# Nanobody substitutions against a response regulatory domain

The target is a response regulatory domain-containing protein from Pseudomonadota.

Target sequence: MGQFQLSSPTLVLVVEDDPILMMAMVEFVENAGCEPVEAYTVREAIEILETRTDIRTVFTDLDMRGSTAGMQMAVTIRDRWPPIELVMISSQPWDASQIPARGVVLGKPFDRRRIVAAIRKFAV

Starting nanobody, numbered sequentially: QLQLVESGGGLVQAGGSLRLSCTASGSAFIMGWFRQGPGKEREFVAVILPESGRTYYVDSVKGRFTISRDNAKNTLYLQMNSLKSEDTAVYYCAAQQLFSDEFDYWGKGTRVTVSS

Predicted complex (target, then binder):
Amino acid sequence: MGQFQLSSPTLVLVVEDDPILMMAMVEFVENAGCEPVEAYTVREAIEILETRTDIRTVFTDLDMRGSTAGMQMAVTIRDRWPPIELVMISSQPWDASQIPARGVVLGKPFDRRRIVAAIRKFAV
Amino acid sequence: QLQLVESGGGLVQAGGSLRLSCTASGSAFIMGWFRQGPGKEREFVAVILPESGRTYYVDSVKGRFTISRDNAKNTLYLQMNSLKSEDTAVYYCAAQQLFSDEFDYWGKGTRVTVSS
């Protein structure tokens, strides 16, 4: 038996329809020591989740679909696949009562280290 | 404030090459090139993440254009090969803050004309 560097990958599903922003979000996931799984649409994300049982964290930007619709989508995914946890980016302020359990909303000012730390906290 | 100054535009025949440069007064999270053809809206061409060097291109230029940067000189480059008449445009250097809704900093542009 070796001490495997546990590279049994910690998988983070990244849901983002803007390919430029996807590239940045993938980089944050990798910097957190995790393996990104990319979904460019909600349909693609659902298809991945229907076939994978090893994804525990979803990372998404709420602002691309309007903050309310983005939050509704994220909560729906979490509820359908417990025990998934949510790491969400938003430029809109969110009251603490609006943030779902097993989720975090990261707001302005955006900071690379804080985003990486949040992903690491929920994924590892 | 980040300042961006483009250079390298000119007149070139179809099939030719040009290299655009953009000197920046500092660095940003995302840097890239946009272009605006005659009577058209400004459109995305290419971006680079300066820290990691990751790149993304619009499909119409993939394989023909290469974005790169020299971090020591704060200079962004766009190598344009196999130029086509539809590449005729004013090319703008741009930079974006992390998770901004839009690119926040823009150069004044450099004109590229591709003659057939």

All structures are computed, and binding changes reflect how a prediction model rates each interface, not measurements.

## Round 1: p.Phe29Pro, p.Leu49Lys, p.Tyr56Leu

This combination ranks far below the starting nanobody, the initial baseline. The original side chains cover a largely nonpolar target surface that includes Pro19, Met23, Ala24 and Phe28. The variant cannot be placed reliably, but lysine's charge and the loss of two aromatic rings plausibly suit that surface poorly.

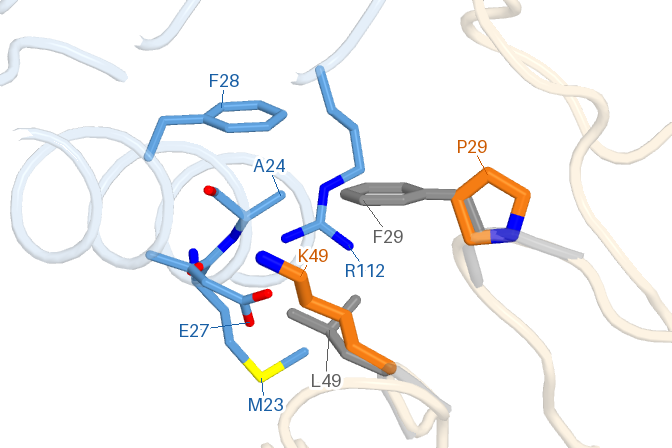
Binder p.Leu49Lys and p.Phe29Pro are overlaid on the earlier pose, with old side chains gray, new ones orange and target Met23, Ala24 and Phe28 blue. Only one of the repeated predictions is pictured each time, with dashes for its possible hydrogen bonds; some don't hold up in repeat predictions, and the text doesn't count them.

## Round 2: p.Leu49Asp, p.Glu51Asp, p.Leu98Val

These substitutions are predicted to impair binding severely. In the baseline, binder Leu49 rests against target Met23 and Ala24, Glu51 pairs with target Arg112, and Leu98 meets target Phe28 and Phe110. No dependable pose emerges; added charge and shorter reach are possible causes.

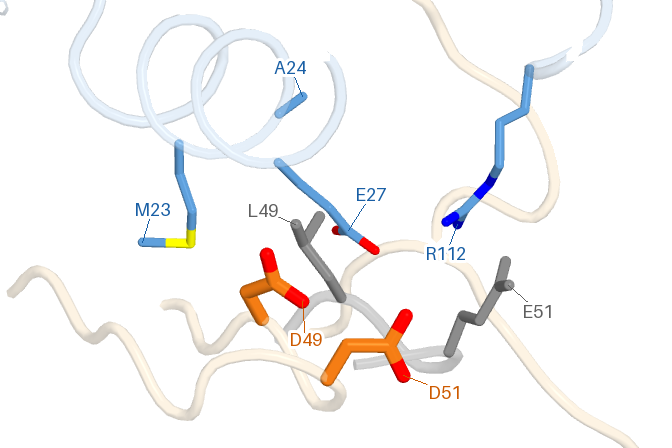
Binder p.Leu49Asp and p.Glu51Asp appear with target Met23, Ala24, Glu27 and Arg112.

## Round 3: p.Tyr56Ile

Isoleucine at binder position 56 ranks about level with the baseline and is not retained. It keeps tyrosine's contacts with target Pro19 and Met23 and adds Ile20, suggesting that an aliphatic group can replace the ring here.

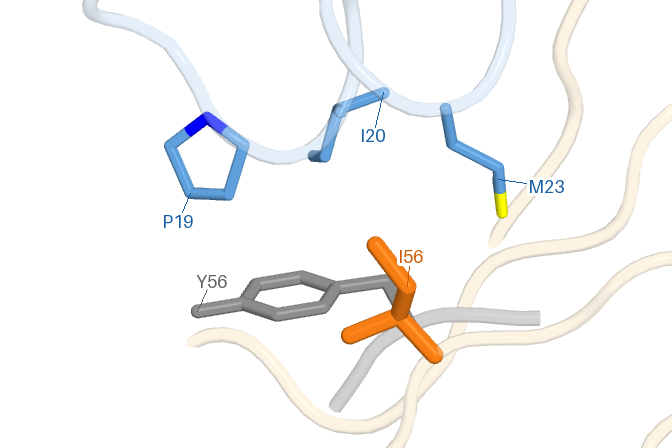
Binder p.Tyr56Ile appears with target Pro19, Ile20 and Met23.

## Round 4: p.Val47Phe, p.Leu49His, p.Arg54Val

The variant underperforms badly in silico. Baseline Val47 touches target Ile20, Leu49 covers target Met23 and Ala24, and Arg54 forms a salt bridge with target Glu30. Valine cannot keep that bridge and the new rings may fit poorly, though the variant's placement is uncertain.

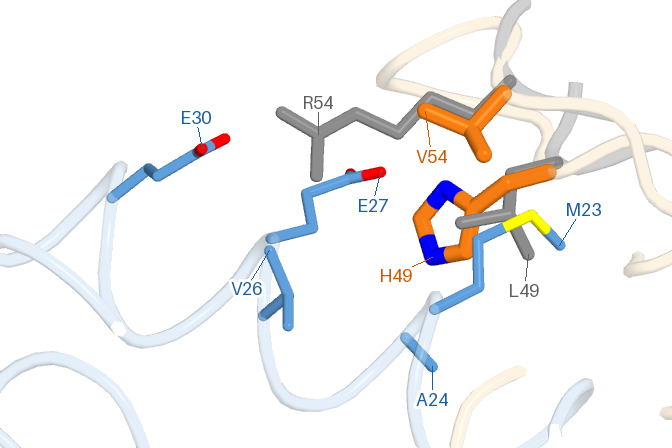
Binder p.Leu49His and p.Arg54Val are overlaid on the earlier pose beside target Met23, Glu27 and Glu30.

## Round 5: p.Ser52Gln

Glutamine at position 52 makes the nanobody less likely to bind, by the model. Serine hydrogen-bonds to target Glu27. The longer side chain may overshoot that partner, but there is no trustworthy pose to confirm this.

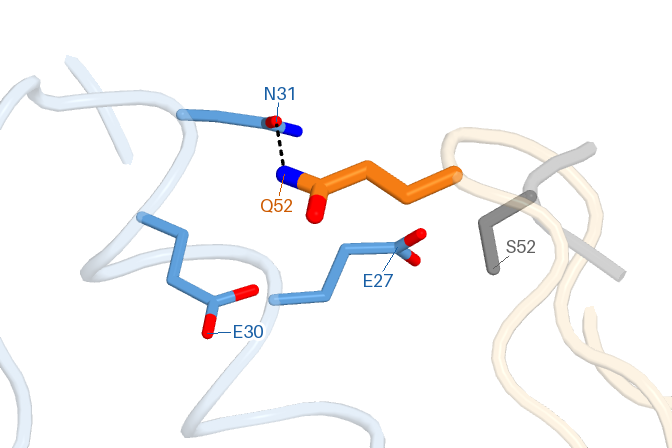
Binder p.Ser52Gln appears with target Glu27, Glu30 and Asn31.

## Round 6: p.Ile30Phe, p.Tyr56Ile, p.Leu98Ile

Together these rank lower, with no reliable placement. Since p.Tyr56Ile alone is neutral, suspicion falls on enlarging binder Ile30 against target Ile20, or reshaping binder Leu98 against target Phe28 and Phe110.

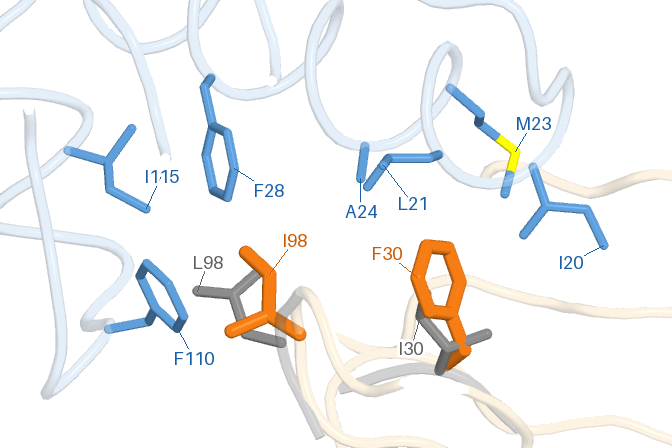
Binder p.Leu98Ile and p.Ile30Phe appear with target Ile20, Phe28 and Phe110.

## Round 7: p.Glu51Tyr, p.Leu98Ala, p.Phe99Ile

This set is far inferior by the score. Baseline Phe99 nestles among target Met25, Phe28, Ile89, Phe110 and Ile115, with binder Leu98 alongside. Smaller residues probably underfill this hydrophobic pocket, while tyrosine forfeits the salt bridge to target Arg112. The new contacts remain unresolved.

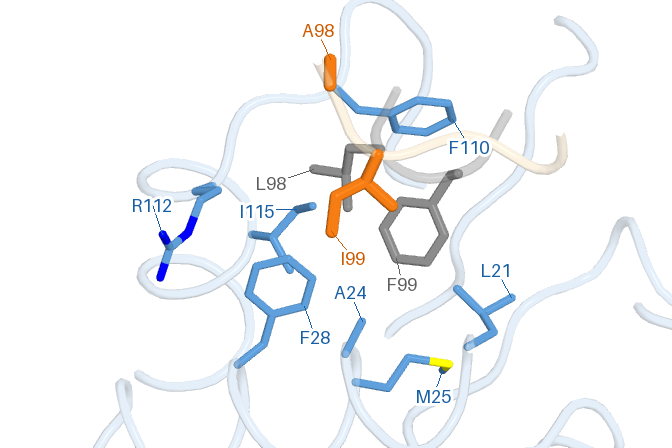
Binder p.Phe99Ile and p.Leu98Ala are overlaid on the earlier pose beside target Met25, Phe28 and Phe110.

## Round 8: p.Gln96Met, p.Leu98Val, p.Asp101Asn

These substitutions are predicted to improve binding, and all enter the baseline. Binder Met96 grazes target Leu21, where glutamine had no steady contact, while Val98 gives up leucine's packing. Binder Asn101 removes a negative charge near target Asp63 and lightly touches it, along with target Ser91 and Lys108. Elsewhere, binder Phe103 gains packing against target Ile20 as binder Ile30 loses it. Relief of repulsion is a plausible explanation, but no substitution is tested alone.

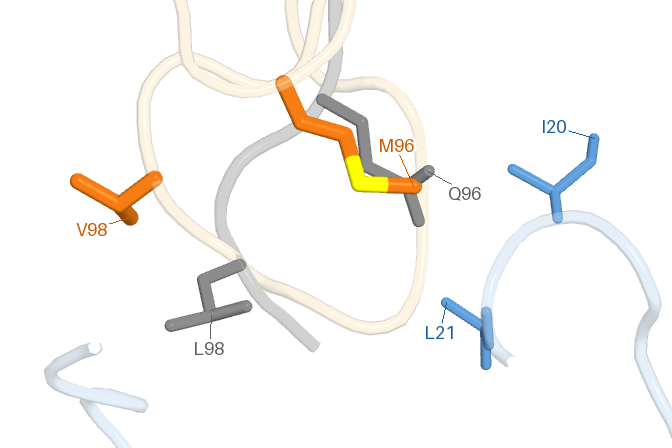
Binder p.Leu98Val and p.Gln96Met appear with target Ile20 and Leu21, the old binder overlaid on the new pose.

## Round 9: p.Leu49Tyr

Tyrosine at binder position 49 ranks below the new baseline. It retains leucine's contacts with target Met23 and Glu27 and adds Ala24, so the contacts alone do not explain the decline.

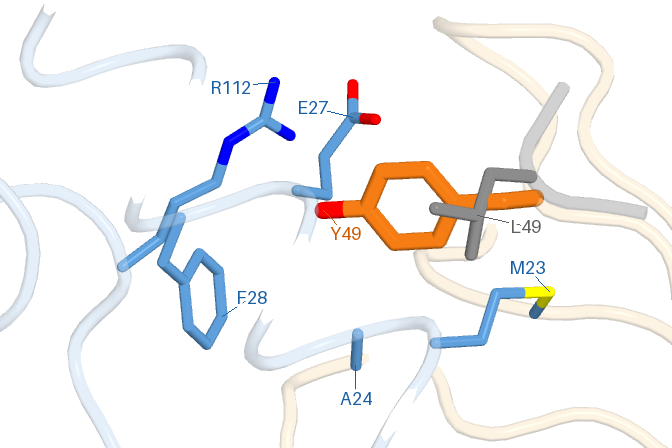
Binder p.Leu49Tyr appears with target Met23, Ala24 and Glu27.

## Round 10: p.Arg54Glu, p.Tyr56Asp, p.Phe99Glu

By the model, this variant is much less likely to bind, and its pose is uncertain. Baseline Arg54 pairs with target Glu27 and Glu30, which would repel glutamate. The other new acids replace rings that meet target Pro19 and the hydrophobic pocket, where burying charge is probably costly.

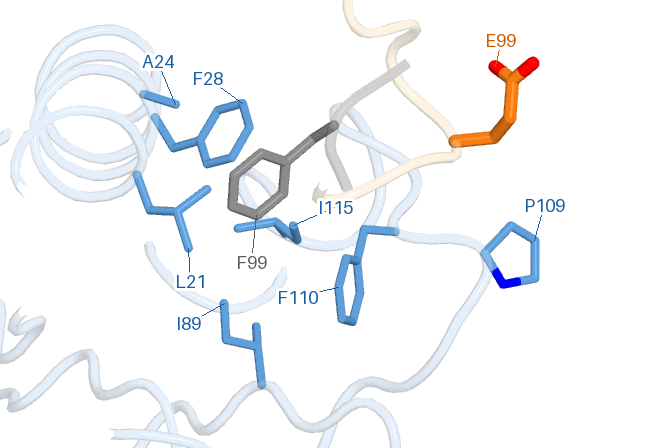
Binder p.Phe99Glu is overlaid on the earlier pose beside target Phe28, Ile89 and Phe110.

## Round 11: p.Arg54His

Histidine at binder position 54 underperforms in silico. It still lies against target Met23 but loses the salt bridges to Glu27 and Glu30. A new bridge from binder Glu102 to target Lys108 apparently does not compensate, suggesting that arginine's reach and charge matter.

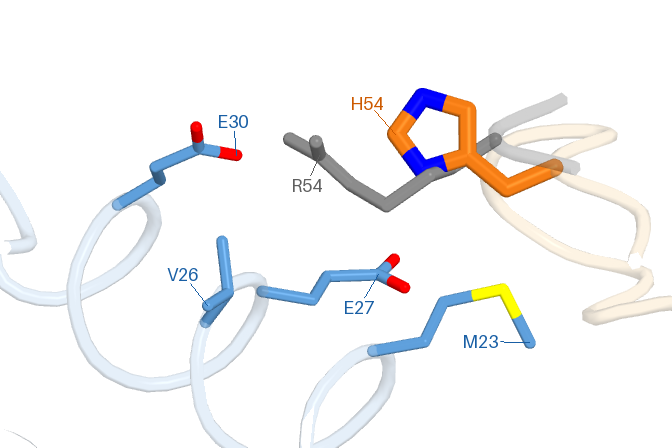
Binder p.Arg54His appears with target Met23, Glu27 and Glu30.

## Round 12: p.Arg54Gly, p.Tyr56Gly, p.Ser100Asn

This combination ranks far lower. The glycines merely brush target Met23, giving up the bridges to Glu27 and Glu30 and the packing against Pro19. Binder position 100 makes only light contact before and after, so the glycines are the likelier cause.

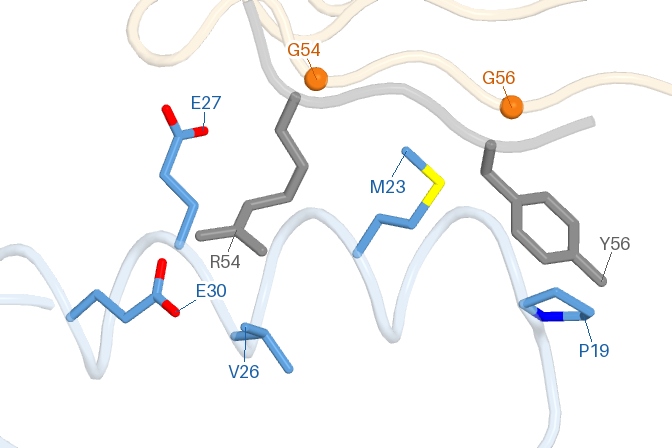
Binder p.Arg54Gly and p.Tyr56Gly appear with target Pro19, Met23, Glu27 and Glu30.

## Round 13: p.Ile30Phe

Phenylalanine at binder position 30 is predicted to impair binding sharply. Isoleucine only skims target Ile20 and Ala24, whereas the ring presses against both and Met23. Added contact does not explain the loss, though excess bulk would also fit round 6.

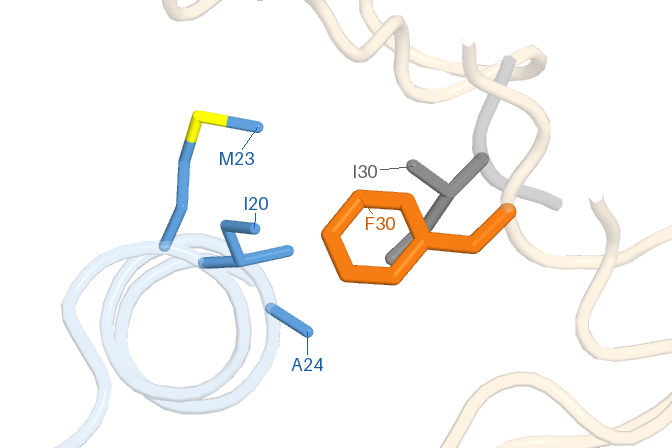
Binder p.Ile30Phe appears with target Ile20, Met23 and Ala24.

## Round 14: p.Phe99Trp

Tryptophan at binder position 99 is inferior by the score. It stays in the pocket, gaining target Leu21 and Met25 while losing Ala24. The larger ring may match the pocket's shape less well.

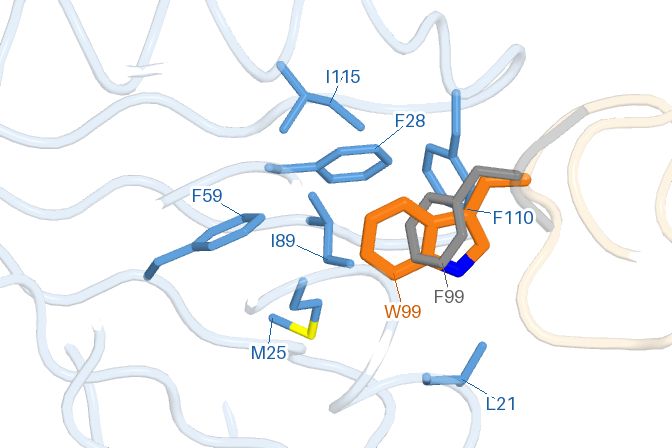
Binder p.Phe99Trp appears with target Leu21, Met25, Phe28, Ile89 and Phe110.

## Round 15: p.Arg54Lys, p.Phe99Tyr, p.Phe103Leu

These conservative substitutions rank far lower and yield no credible pose. Lysine may pair less well with target Glu27 and Glu30, tyrosine would bring a hydroxyl into the hydrophobic pocket, and leucine may cover target Ile20 less fully. Their effects cannot be separated.

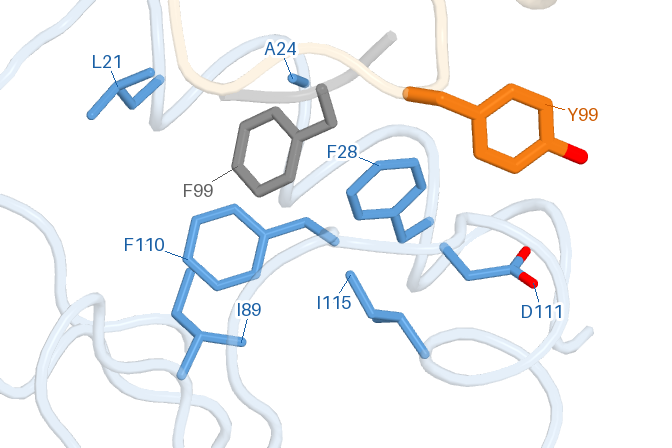
Binder p.Phe99Tyr is overlaid on the earlier pose beside target Phe28, Ile89 and Phe110.

## Round 16: p.Phe29Leu

Leucine at binder position 29 outperforms the baseline in silico and is retained. Phenylalanine touches target Ala24, Phe28 and Arg112; leucine keeps only Phe28. Binder Ile30, Tyr56 and Val98 gain packing against target Ile20, Met23 and Pro109, respectively, although binder Phe99 loses target Ile115. The smaller residue may let the surrounding interface settle.

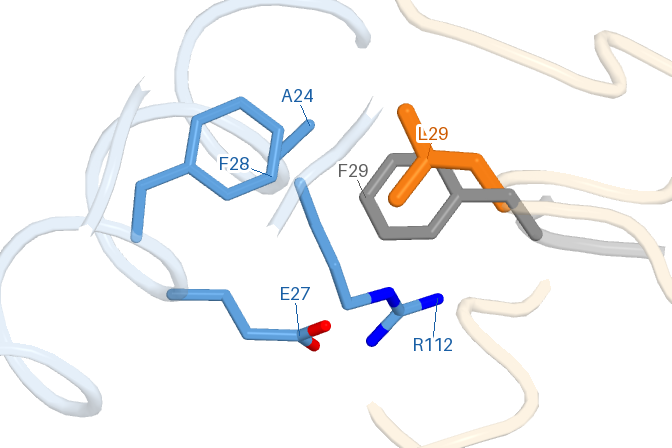
Binder p.Phe29Leu appears with target Ala24, Phe28 and Arg112.

## The design with p.Phe29Leu, p.Gln96Met, p.Leu98Val and p.Asp101Asn

The best design overall ranks far above the start, with a moderately confident predicted interface.

Final sequence: QLQLVESGGGLVQAGGSLRLSCTASGSALIMGWFRQGPGKEREFVAVILPESGRTYYVDSVKGRFTISRDNAKNTLYLQMNSLKSEDTAVYYCAAMQVFSNEFDYWGKGTRVTVSS

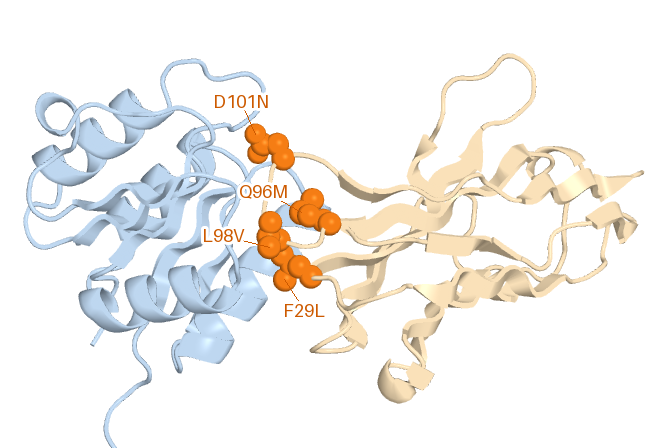
The whole complex shows the target in pale blue, the binder in pale orange and the substituted side chains as orange spheres.

## What this target wants from a binder

The predictions favor phenylalanine at binder position 99, filling the pocket around target Phe28, Ile89 and Phe110 and making a backbone hydrogen bond to Phe110. Nearby, binder Met96 and Val98 add nonpolar packing, while neutral Asn101 hydrogen-bonds to target Asp63, Ser91 and Lys108.

On the target's helical surface, they favor moderately sized aliphatic residues at binder positions 29, 30 and 49, with tyrosine or isoleucine at 56. Binder Phe44, Val47 and Phe103 help enclose target Ile20. The polar contacts pair binder Arg54 with target Glu30, small Ser52 with target Glu27, and acidic Glu51 with target Arg112.

The predictions disfavor bulkier residues at binder positions 30, 49, 52 and 99, the loss of Arg54 and, judging from combined substitutions, charges facing nonpolar patches. Fit appears to matter more than the sheer amount of contact.